Side-chain replacements in an antibody against mitochondrial amidoxime reducing component 2

The target is mitochondrial amidoxime reducing component 2 from Sauria, possibly a single domain of it: MGFVKIAYPDCSPVMIISEASLEDLNTRLEKKVKIQNFRPNILVTGCSAFEEDSWDEICIGSVEMKGTVGCPRCILTTIDPETGIMDRKEPLETLKSYRLCDLSEQYLYKSSPLFGWYFEDTFFTLTGW

The starting binder is an antibody Fv: VH: DVQLQESGPGLVKPSQSLSLTCTVTGYSINPRYSRNWIRQFPGNKLEWMGYIKYRRPPVYNPSLKSRISITRDTSKNQFFLQLNSVTTEDTATYYCAIYGFTLEYWGQGTLVTVSA VL: DIVLTQSPTIMSVSPGEKVTLTCSASSSLDGYPIYWYQQKPGSSPKVWIYSTSYLASGVPARFSGSGSGTSYSLTISSMEAEDAASYFCLQSKDQTITFGGGTKLELK

Modelled complex:
Amino acid sequence: MGFVKIAYPDCSPVMIISEASLEDLNTRLEKKVKIQNFRPNILVTGCSAFEEDSWDEICIGSVEMKGTVGCPRCILTTIDPETGIMDRKEPLETLKSYRLCDLSEQYLYKSSPLFGWYFEDTFFTLTGW
Amino acid sequence: DVQLQESGPGLVKPSQSLSLTCTVTGYSINPRYSRNWIRQFPGNKLEWMGYIKYRRPPVYNPSLKSRISITRDTSKNQFFLQLNSVTTEDTATYYCAIYGFTLEYWGQGTLVTVSA
Amino acid sequence: DIVLTQSPTIMSVSPGEKVTLTCSASSSLDGYPIYWYQQKPGSSPKVWIYSTSYLASGVPARFSGSGSGTSYSLTISSMEAEDAASYFCLQSKDQTITFGGGTKLELK
Repeated sequence: MGFVKIAYPDCSPVMIISEASLEDLNTRLEKKVKIQNFRPNILVTGCSAFEEDSWDEICIGSVEMKGTVGCPRCILTTIDPETGIMDRKEPLETLKSYRLCDLSEQYLYKSSPLFGWYFEDTFFTLTGW
Repeated sequence: DVQLQESGPGLVKPSQSLSLTCTVTGYSINPRYSRNWIRQFPGNKLEWMGYIKYRRPPVYNPSLKSRISITRDTSKNQFFLQLNSVTTEDTATYYCAIYGFTLEYWGQGTLVTVSA
Repeated sequence: DIVLTQSPTIMSVSPGEKVTLTCSASSSLDGYPIYWYQQKPGSSPKVWIYSTSYLASGVPARFSGSGSGTSYSLTISSMEAEDAASYFCLQSKDQTITFGGGTKLELK
């Protein structure tokens, strides 16, 4: 499994997306999107699509981290990161077709789809920060 | 293929406890997906009983809260229902189910009759 | 607790007719979505429409869902024999998950 850092993860929480998850999303889109639409802290390679949803305890370098919650997505993900133009529909509508949270989480997320997963530094969690 | 199978006694006497096991076979399902118990009464009414999530306390239907316990054994890919102090009104088909995103996995259901 | 009311309890529809099944909530769901389940005799329920309007995998395009506030519906644009089943709505606004009483849809 490989890691590509997009932003410095010296503060919790850290949002991770796998390359496979982005590739899977792009198979469903007419106009493909870039990882920058989602602004993750870390891009992970070498795993299956959406595997990061299930990760619990992981290590990134010397930092031990614990998976917490999915990242809810809104209309801002439809902004092209290079042009600043907002599509207002995609990739958000496609995400809503297969990434809405289950019944046990509806009270938190309503109809927002989840794409990417948040992780916390184990030290930060233990100290209550 | 993933399969869920309910197992346990089909007949329970009033005032006793109903205990069911849901066994998941095939491929592993994401352990973070909620593990649920649902029952269906004669006359087809459905009632959600509760769920348990990974490393979280279970959540129960308030109408059952005083009599219900849901637990899981992750190493055996199983989760369990216990319903105490049953009456004939607890006669139903009991389903186990796993919910995750747009995916739902349901057992075939098991009839439990509460009768003297 | 929020009560979901589905009426009528039984609906008979001819092939090719438009079907509208309704689900009424006792109080507003405040933008929280509902789900629809289909159940055929001898089988467990299957999610049919999730999050008010999104079709589950394999559900024919003749189905649609809509609604807000206290009023929600499942629509079949043209009834087919395989659509005969019981349909249940469900909500989970406050972690309390409740089902509607169901409508049995029959082919006339």

Numbering runs sequentially along each chain. Binder residues carry the label VH or VL, and unlabeled residues are the target's. All structures and outcomes here are computed predictions, untested by experiment.

The site centers on a loop from Tyr98 to Asp102 and a helix from Leu103 to Tyr107. VH reaches across to Asp53 through Asp56, Gly67, Leu114 and Trp117, while VL extends to Glu93, Lys96, Ser97 and Lys110. Each variant is compared with the parent, meaning the best design so far.

We begin with VH Phe101 to Tyr, in CDR-H3, where the phenylalanine rests against Asp53, Arg99 and Leu114. When this replacement is modeled, the complex is destabilized. The variant has no reliable pose, so its contacts cannot be read, but the added hydroxyl may be hard to accommodate in a partly nonpolar spot.

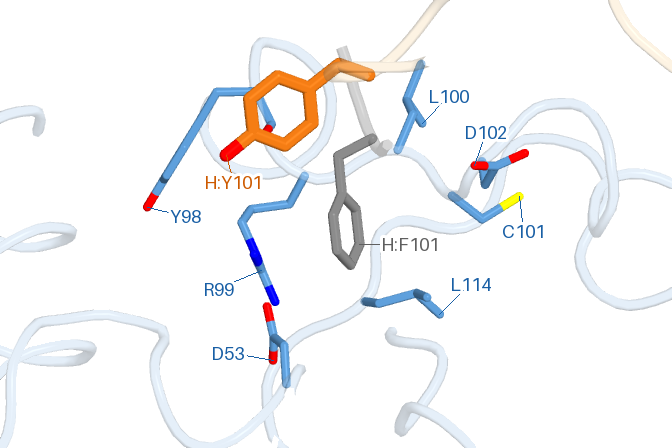
VH Phe101 to Tyr near Asp53, Arg99 and Leu114, with the old side chain gray, the new one orange and target residues blue. Throughout, dashed lines are the polar contacts of just the one model drawn; the text goes by what most predictions agree on, which may be fewer bonds.

Next come VH Gly100 to Glu and VL Pro33 to Asp. The glycine grazes Asp102, and the proline, in CDR-L1, lies against Gln106 and Lys110. Computed against the parent, the outcome is about flat for binding. The glutamate still only grazes Asp102, the aspartate trades the proline's packing for a hydrogen bond to Ser111, and VH Ser34 loses its bond to Asp102. Gains and losses may cancel, and the parent stays.

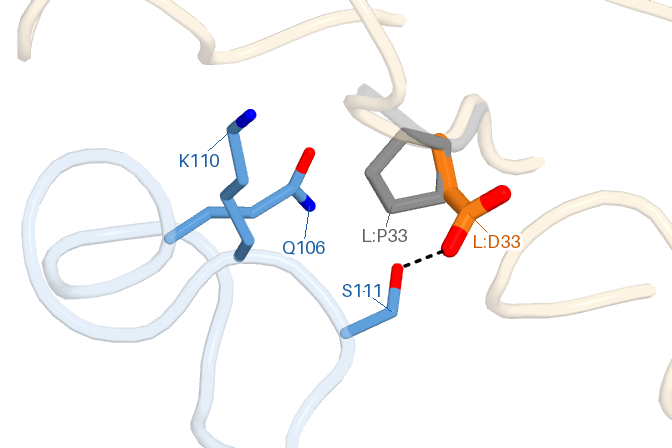
VL Pro33 to Asp, with Gln106, Lys110 and Ser111.

Another variant pairs VH Ser34 to Asn with VL Ser92 to Asp. These serines hydrogen-bond to Asp102 and the Leu103 backbone, respectively. The variant is predicted to bind far less tightly than the parent. No dependable pose emerges. Either larger side chain could disrupt a close polar contact, and this pair cannot tell us which.

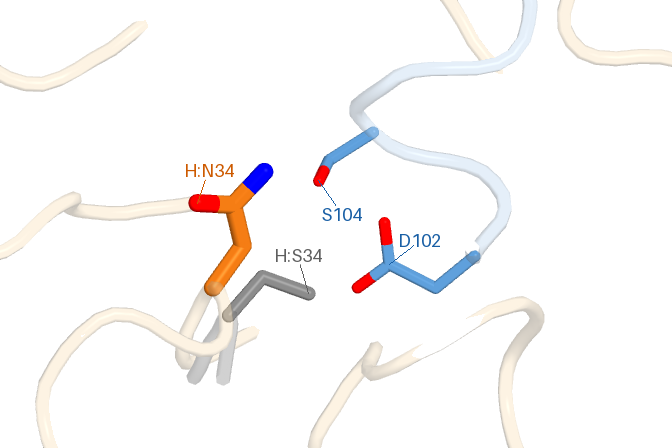
VH Ser34 to Asn, laid onto the parent's pose beside Asp102 and Ser104.

Now take VH Ser34 to Arg with VL Tyr50 to Phe. The serine bonds to Asp102, while the framework tyrosine bonds to the Ser97 backbone and touches Leu100. Of the two designs, the better predicted binder is the parent, by a wide margin. The variant's placement is uncertain. Arginine may be too long despite its complementary charge, and phenylalanine lacks the bonding hydroxyl, so either could be responsible.

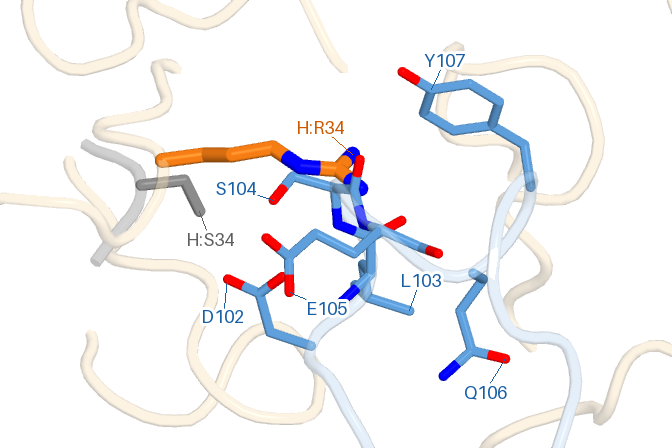
VH Ser34 to Arg, laid onto the parent's pose beside Asp102 through Tyr107.

Consider VH Tyr99 to Phe together with VH Leu103 to Ala, both in CDR-H3. The tyrosine packs against the target's Asp102 and Leu103, whereas the VH leucine has no lasting target contact. The resulting binder is predicted to be tighter, and it becomes the parent. The phenylalanine keeps only the Leu103 contact, which suits a nonpolar ring, and the alanine stays clear of the target. VH Arg32 gains a bond to the Ser54 backbone, while VH Ser34 loses its bond to Asp102. The credit belongs to the pair.

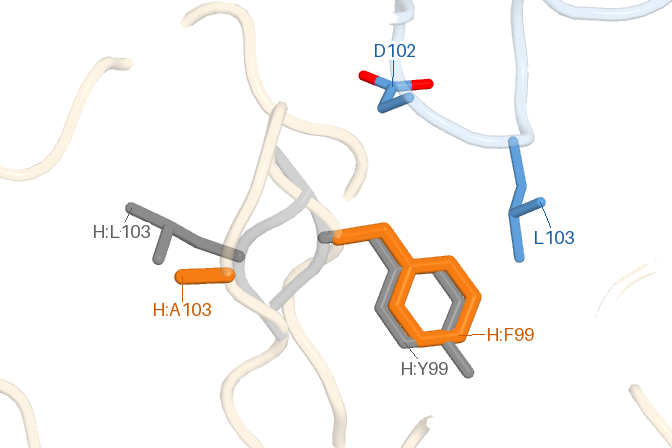
VH Tyr99 to Phe and VH Leu103 to Ala, with the target's Asp102 and Leu103.

On this parent we examine VH Ser34 to Gly and VH Arg56 to Asn. The serine now only brushes Asp102 and Ser104, and the arginine brushes Val69. Modeling both replacements destabilizes the complex. The glycine remains marginal and the asparagine makes no steady contact. Such small changes do not explain the loss, though glycine might loosen CDR-H1.

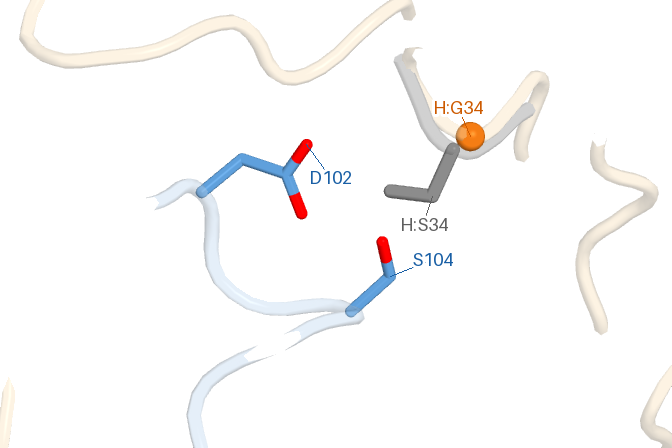
VH Ser34 to Gly, with Asp102 and Ser104.

VL Tyr54 to Asn concerns a CDR-L2 residue that hydrogen-bonds to Glu93 and leans on Lys96 and Ser97. The computed outcome is negative for binding. Asparagine holds none of these contacts, and across the interface VH Arg32 leaves Trp117. The short amide probably lacks both the reach and the packing surface of the tyrosine.

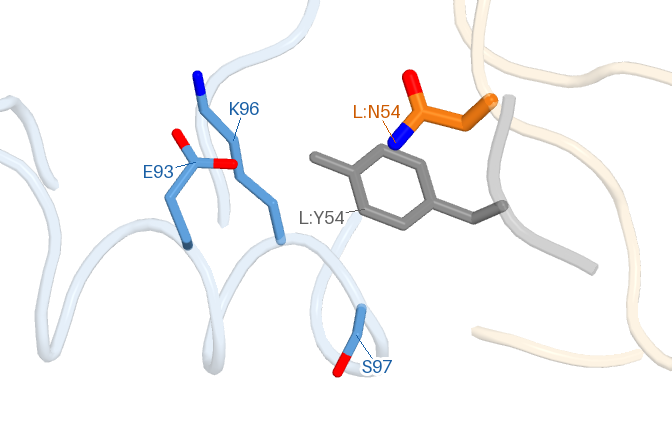
VL Tyr54 to Asn, with Glu93, Lys96 and Ser97.

In CDR-L3, VL Ile97 to Met changes a side chain that packs against Leu103. By prediction, this variant may well bind more tightly than the parent, and it is carried forward. Methionine touches both Leu103 and Ser104, and VL Ser92 gains a hydrogen bond to Gln106, although VH Arg32 loses its Ser54 bond. A longer, flexible nonpolar chain seems to fit the helix better.

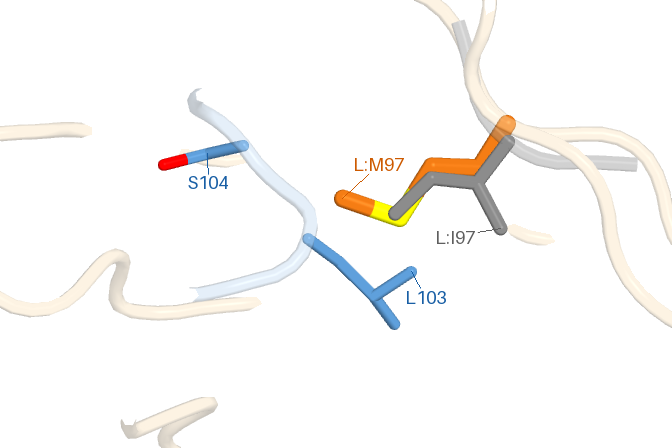
VL Ile97 to Met, with Leu103 and Ser104.

VH Gly100 to Leu adds a side chain where the glycine scarcely meets Asp102. Between parent and variant, the parent is by far the better predicted binder. Leucine makes no more contact than glycine did, so the contacts leave the loss unexplained. A branched nonpolar group may sit poorly near the carboxylate or disturb CDR-H3.

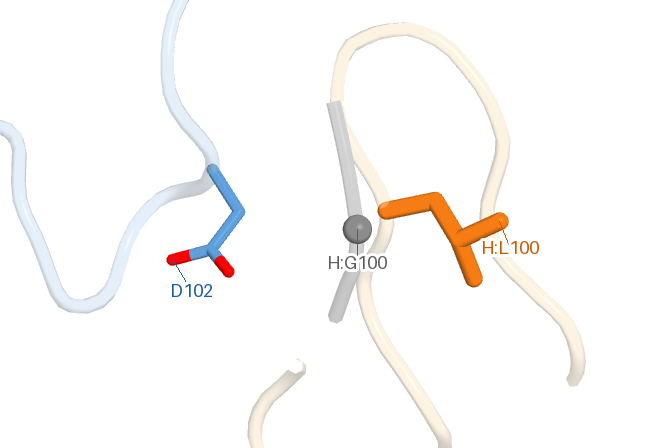
VH Gly100 to Leu, with Asp102.

We turn to VL Gly31 to Ala with VL Tyr54 to Asp. The glycine skims Lys110, and the tyrosine engages Glu93, Lys96 and Ser97. The result is a much looser predicted binder, with no trustworthy pose. Aspartate, like asparagine, gives up the ring, and it may also repel Glu93, but the alanine's share is unknown.

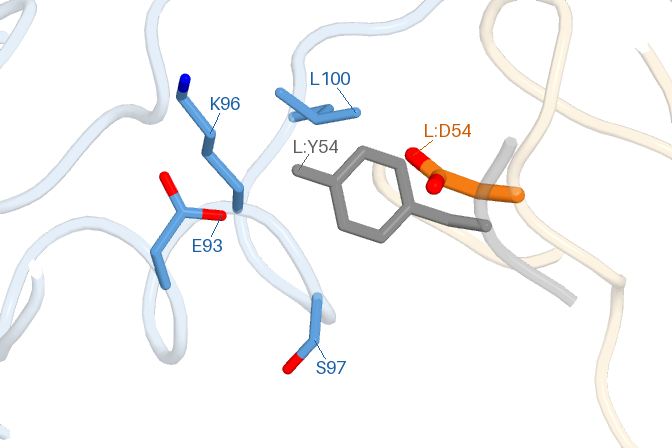
VL Tyr54 to Asp, with Glu93, Lys96, Ser97 and Leu100.

VH Phe101 to Ile revisits a ring that now lies against Arg99, Leu100, Cys101 and Leu114. In the model, this replacement stabilizes the complex, and the variant becomes the parent. Isoleucine packs against Arg99, Leu114 and Trp117. The neighboring VH Thr102 gains hydrogen bonds to the backbone of Arg99 and Leu100, and VH Arg32 recovers its Ser54 bond. The more compact side chain plausibly lets CDR-H3 settle against the target loop.

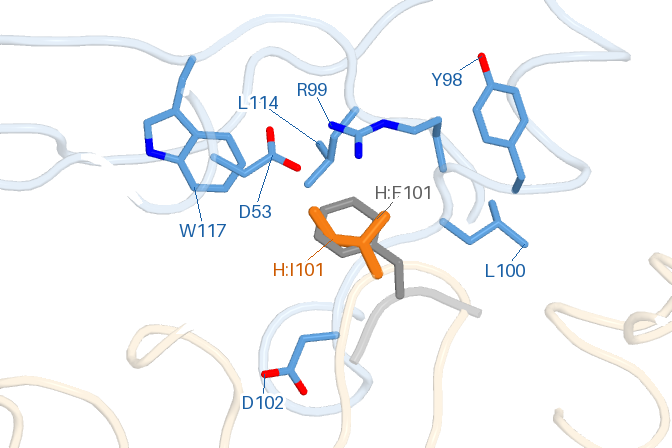
VH Phe101 to Ile, with Arg99, Leu100, Leu114 and Trp117.

VH Ser34 to Asn is now made alone, in a parent whose serine bonds to Asp102 through both side chain and backbone. The computed outcome is strongly negative for binding. Asparagine bonds to Ser104 and Glu105 instead, and VH Lys53 loses its hold on Ser104. The new bonds apparently do not repay the displaced ones, which fits the earlier variants containing Asn or Arg here.

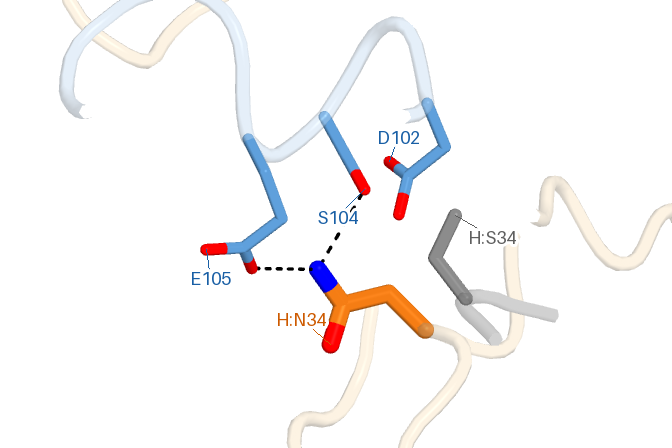
VH Ser34 to Asn, with Asp102, Ser104 and Glu105.

Next are VL Ser51 to Leu and VL Leu90 to Met. The serine hydrogen-bonds to Ser111, and the leucine touches Leu103. This variant is expected to bind much less tightly than the parent. The new leucine packs against Leu100 and Ser111 without the hydrogen bond, the methionine stays on Leu103, and VH Thr102 loses its bonds to Arg99 and Leu100. Added bulk may displace CDR-H3, though neither replacement is isolated.

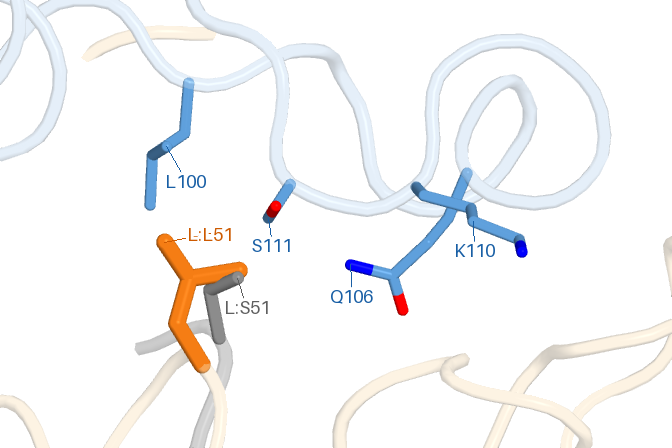
VL Ser51 to Leu, with Leu100, Gln106, Lys110 and Ser111.

VH Ile101 to Val removes one carbon from the side chain touching Arg99, Leu114 and Trp117. Of the two, the parent is the better predicted binder. Valine retains only Arg99 and is probably too short to reach the nonpolar residues beyond it.

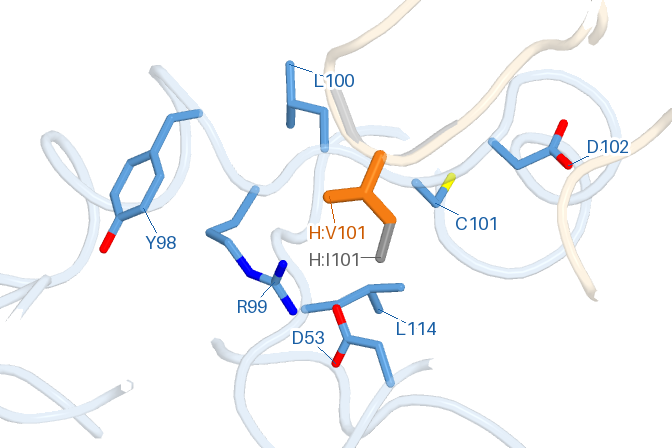
VH Ile101 to Val, with Arg99, Leu100 and Leu114.

VH Gly100 to Arg alters a residue in faint contact with Leu100, Cys101 and Asp102. The resulting binder is predicted to be far looser than the parent. Arginine forms no salt bridge with Asp102 and lies near the like charge of Arg99, which VH Ile101 stops touching. Repulsion may contribute here, but it cannot explain the leucine result. Nor is size alone a sufficient explanation, since glutamate was tolerated alongside VL Pro33 to Asp.

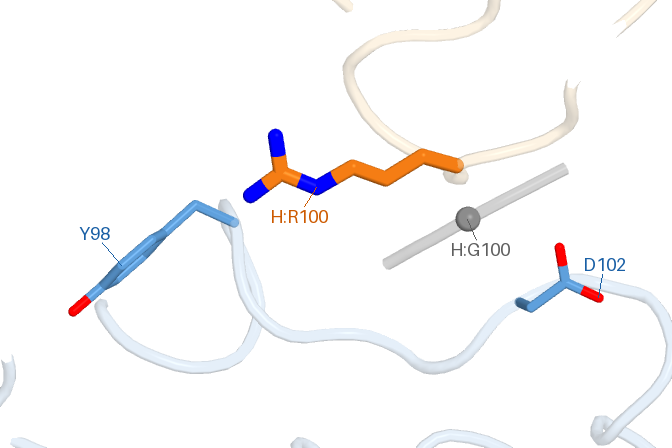
VH Gly100 to Arg, with Tyr98 and Asp102.

The best design overall carries VH Tyr99 to Phe, VH Phe101 to Ile, VH Leu103 to Ala and VL Ile97 to Met. It is predicted to bind far better than the start, with a confidently modeled interface.

Its sequence is: VH: DVQLQESGPGLVKPSQSLSLTCTVTGYSINPRYSRNWIRQFPGNKLEWMGYIKYRRPPVYNPSLKSRISITRDTSKNQFFLQLNSVTTEDTATYYCAIFGITAEYWGQGTLVTVSA VL: DIVLTQSPTIMSVSPGEKVTLTCSASSSLDGYPIYWYQQKPGSSPKVWIYSTSYLASGVPARFSGSGSGTSYSLTISSMEAEDAASYFCLQSKDQTMTFGGGTKLELK

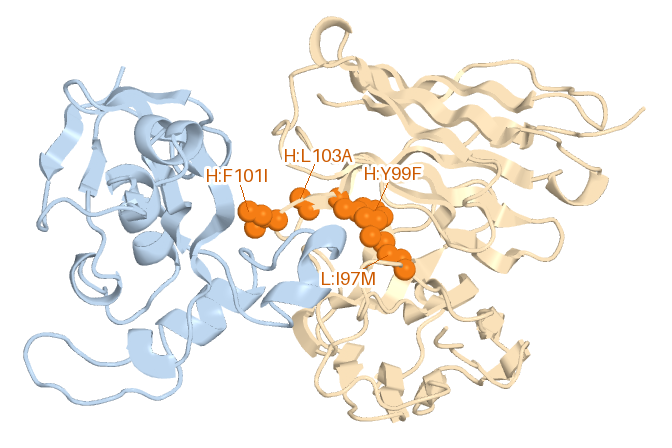
The final complex, with the target pale blue, the binder pale orange and the changed side chains as orange spheres.

The predictions favor nonpolar side chains around Leu103, supplied by VH Phe99, VL Leu90 and VL Met97. At VH 101 they favor isoleucine, which reaches Leu114 and Trp117 and appears to let VH Thr102 bond to the target backbone. They also favor a small serine at VH 34 facing Asp102, glycine at VH 100, and tyrosine at VL 54 spanning Glu93 and Lys96. The modeled interface further rests on positions never varied: VH Arg32 and VH Arg55 pair with Asp56, VH Lys53 pairs with Glu105, and VL Tyr32 lies against Gln106, Tyr107 and Lys110.

The choices to avoid, on these predictions, are larger residues at VH 34, leucine or arginine at VH 100, an aromatic ring or the shorter valine at VH 101, and short polar residues at VL 54. Paired replacements also suggest caution in enlarging VL Ser51 or VL Ser92.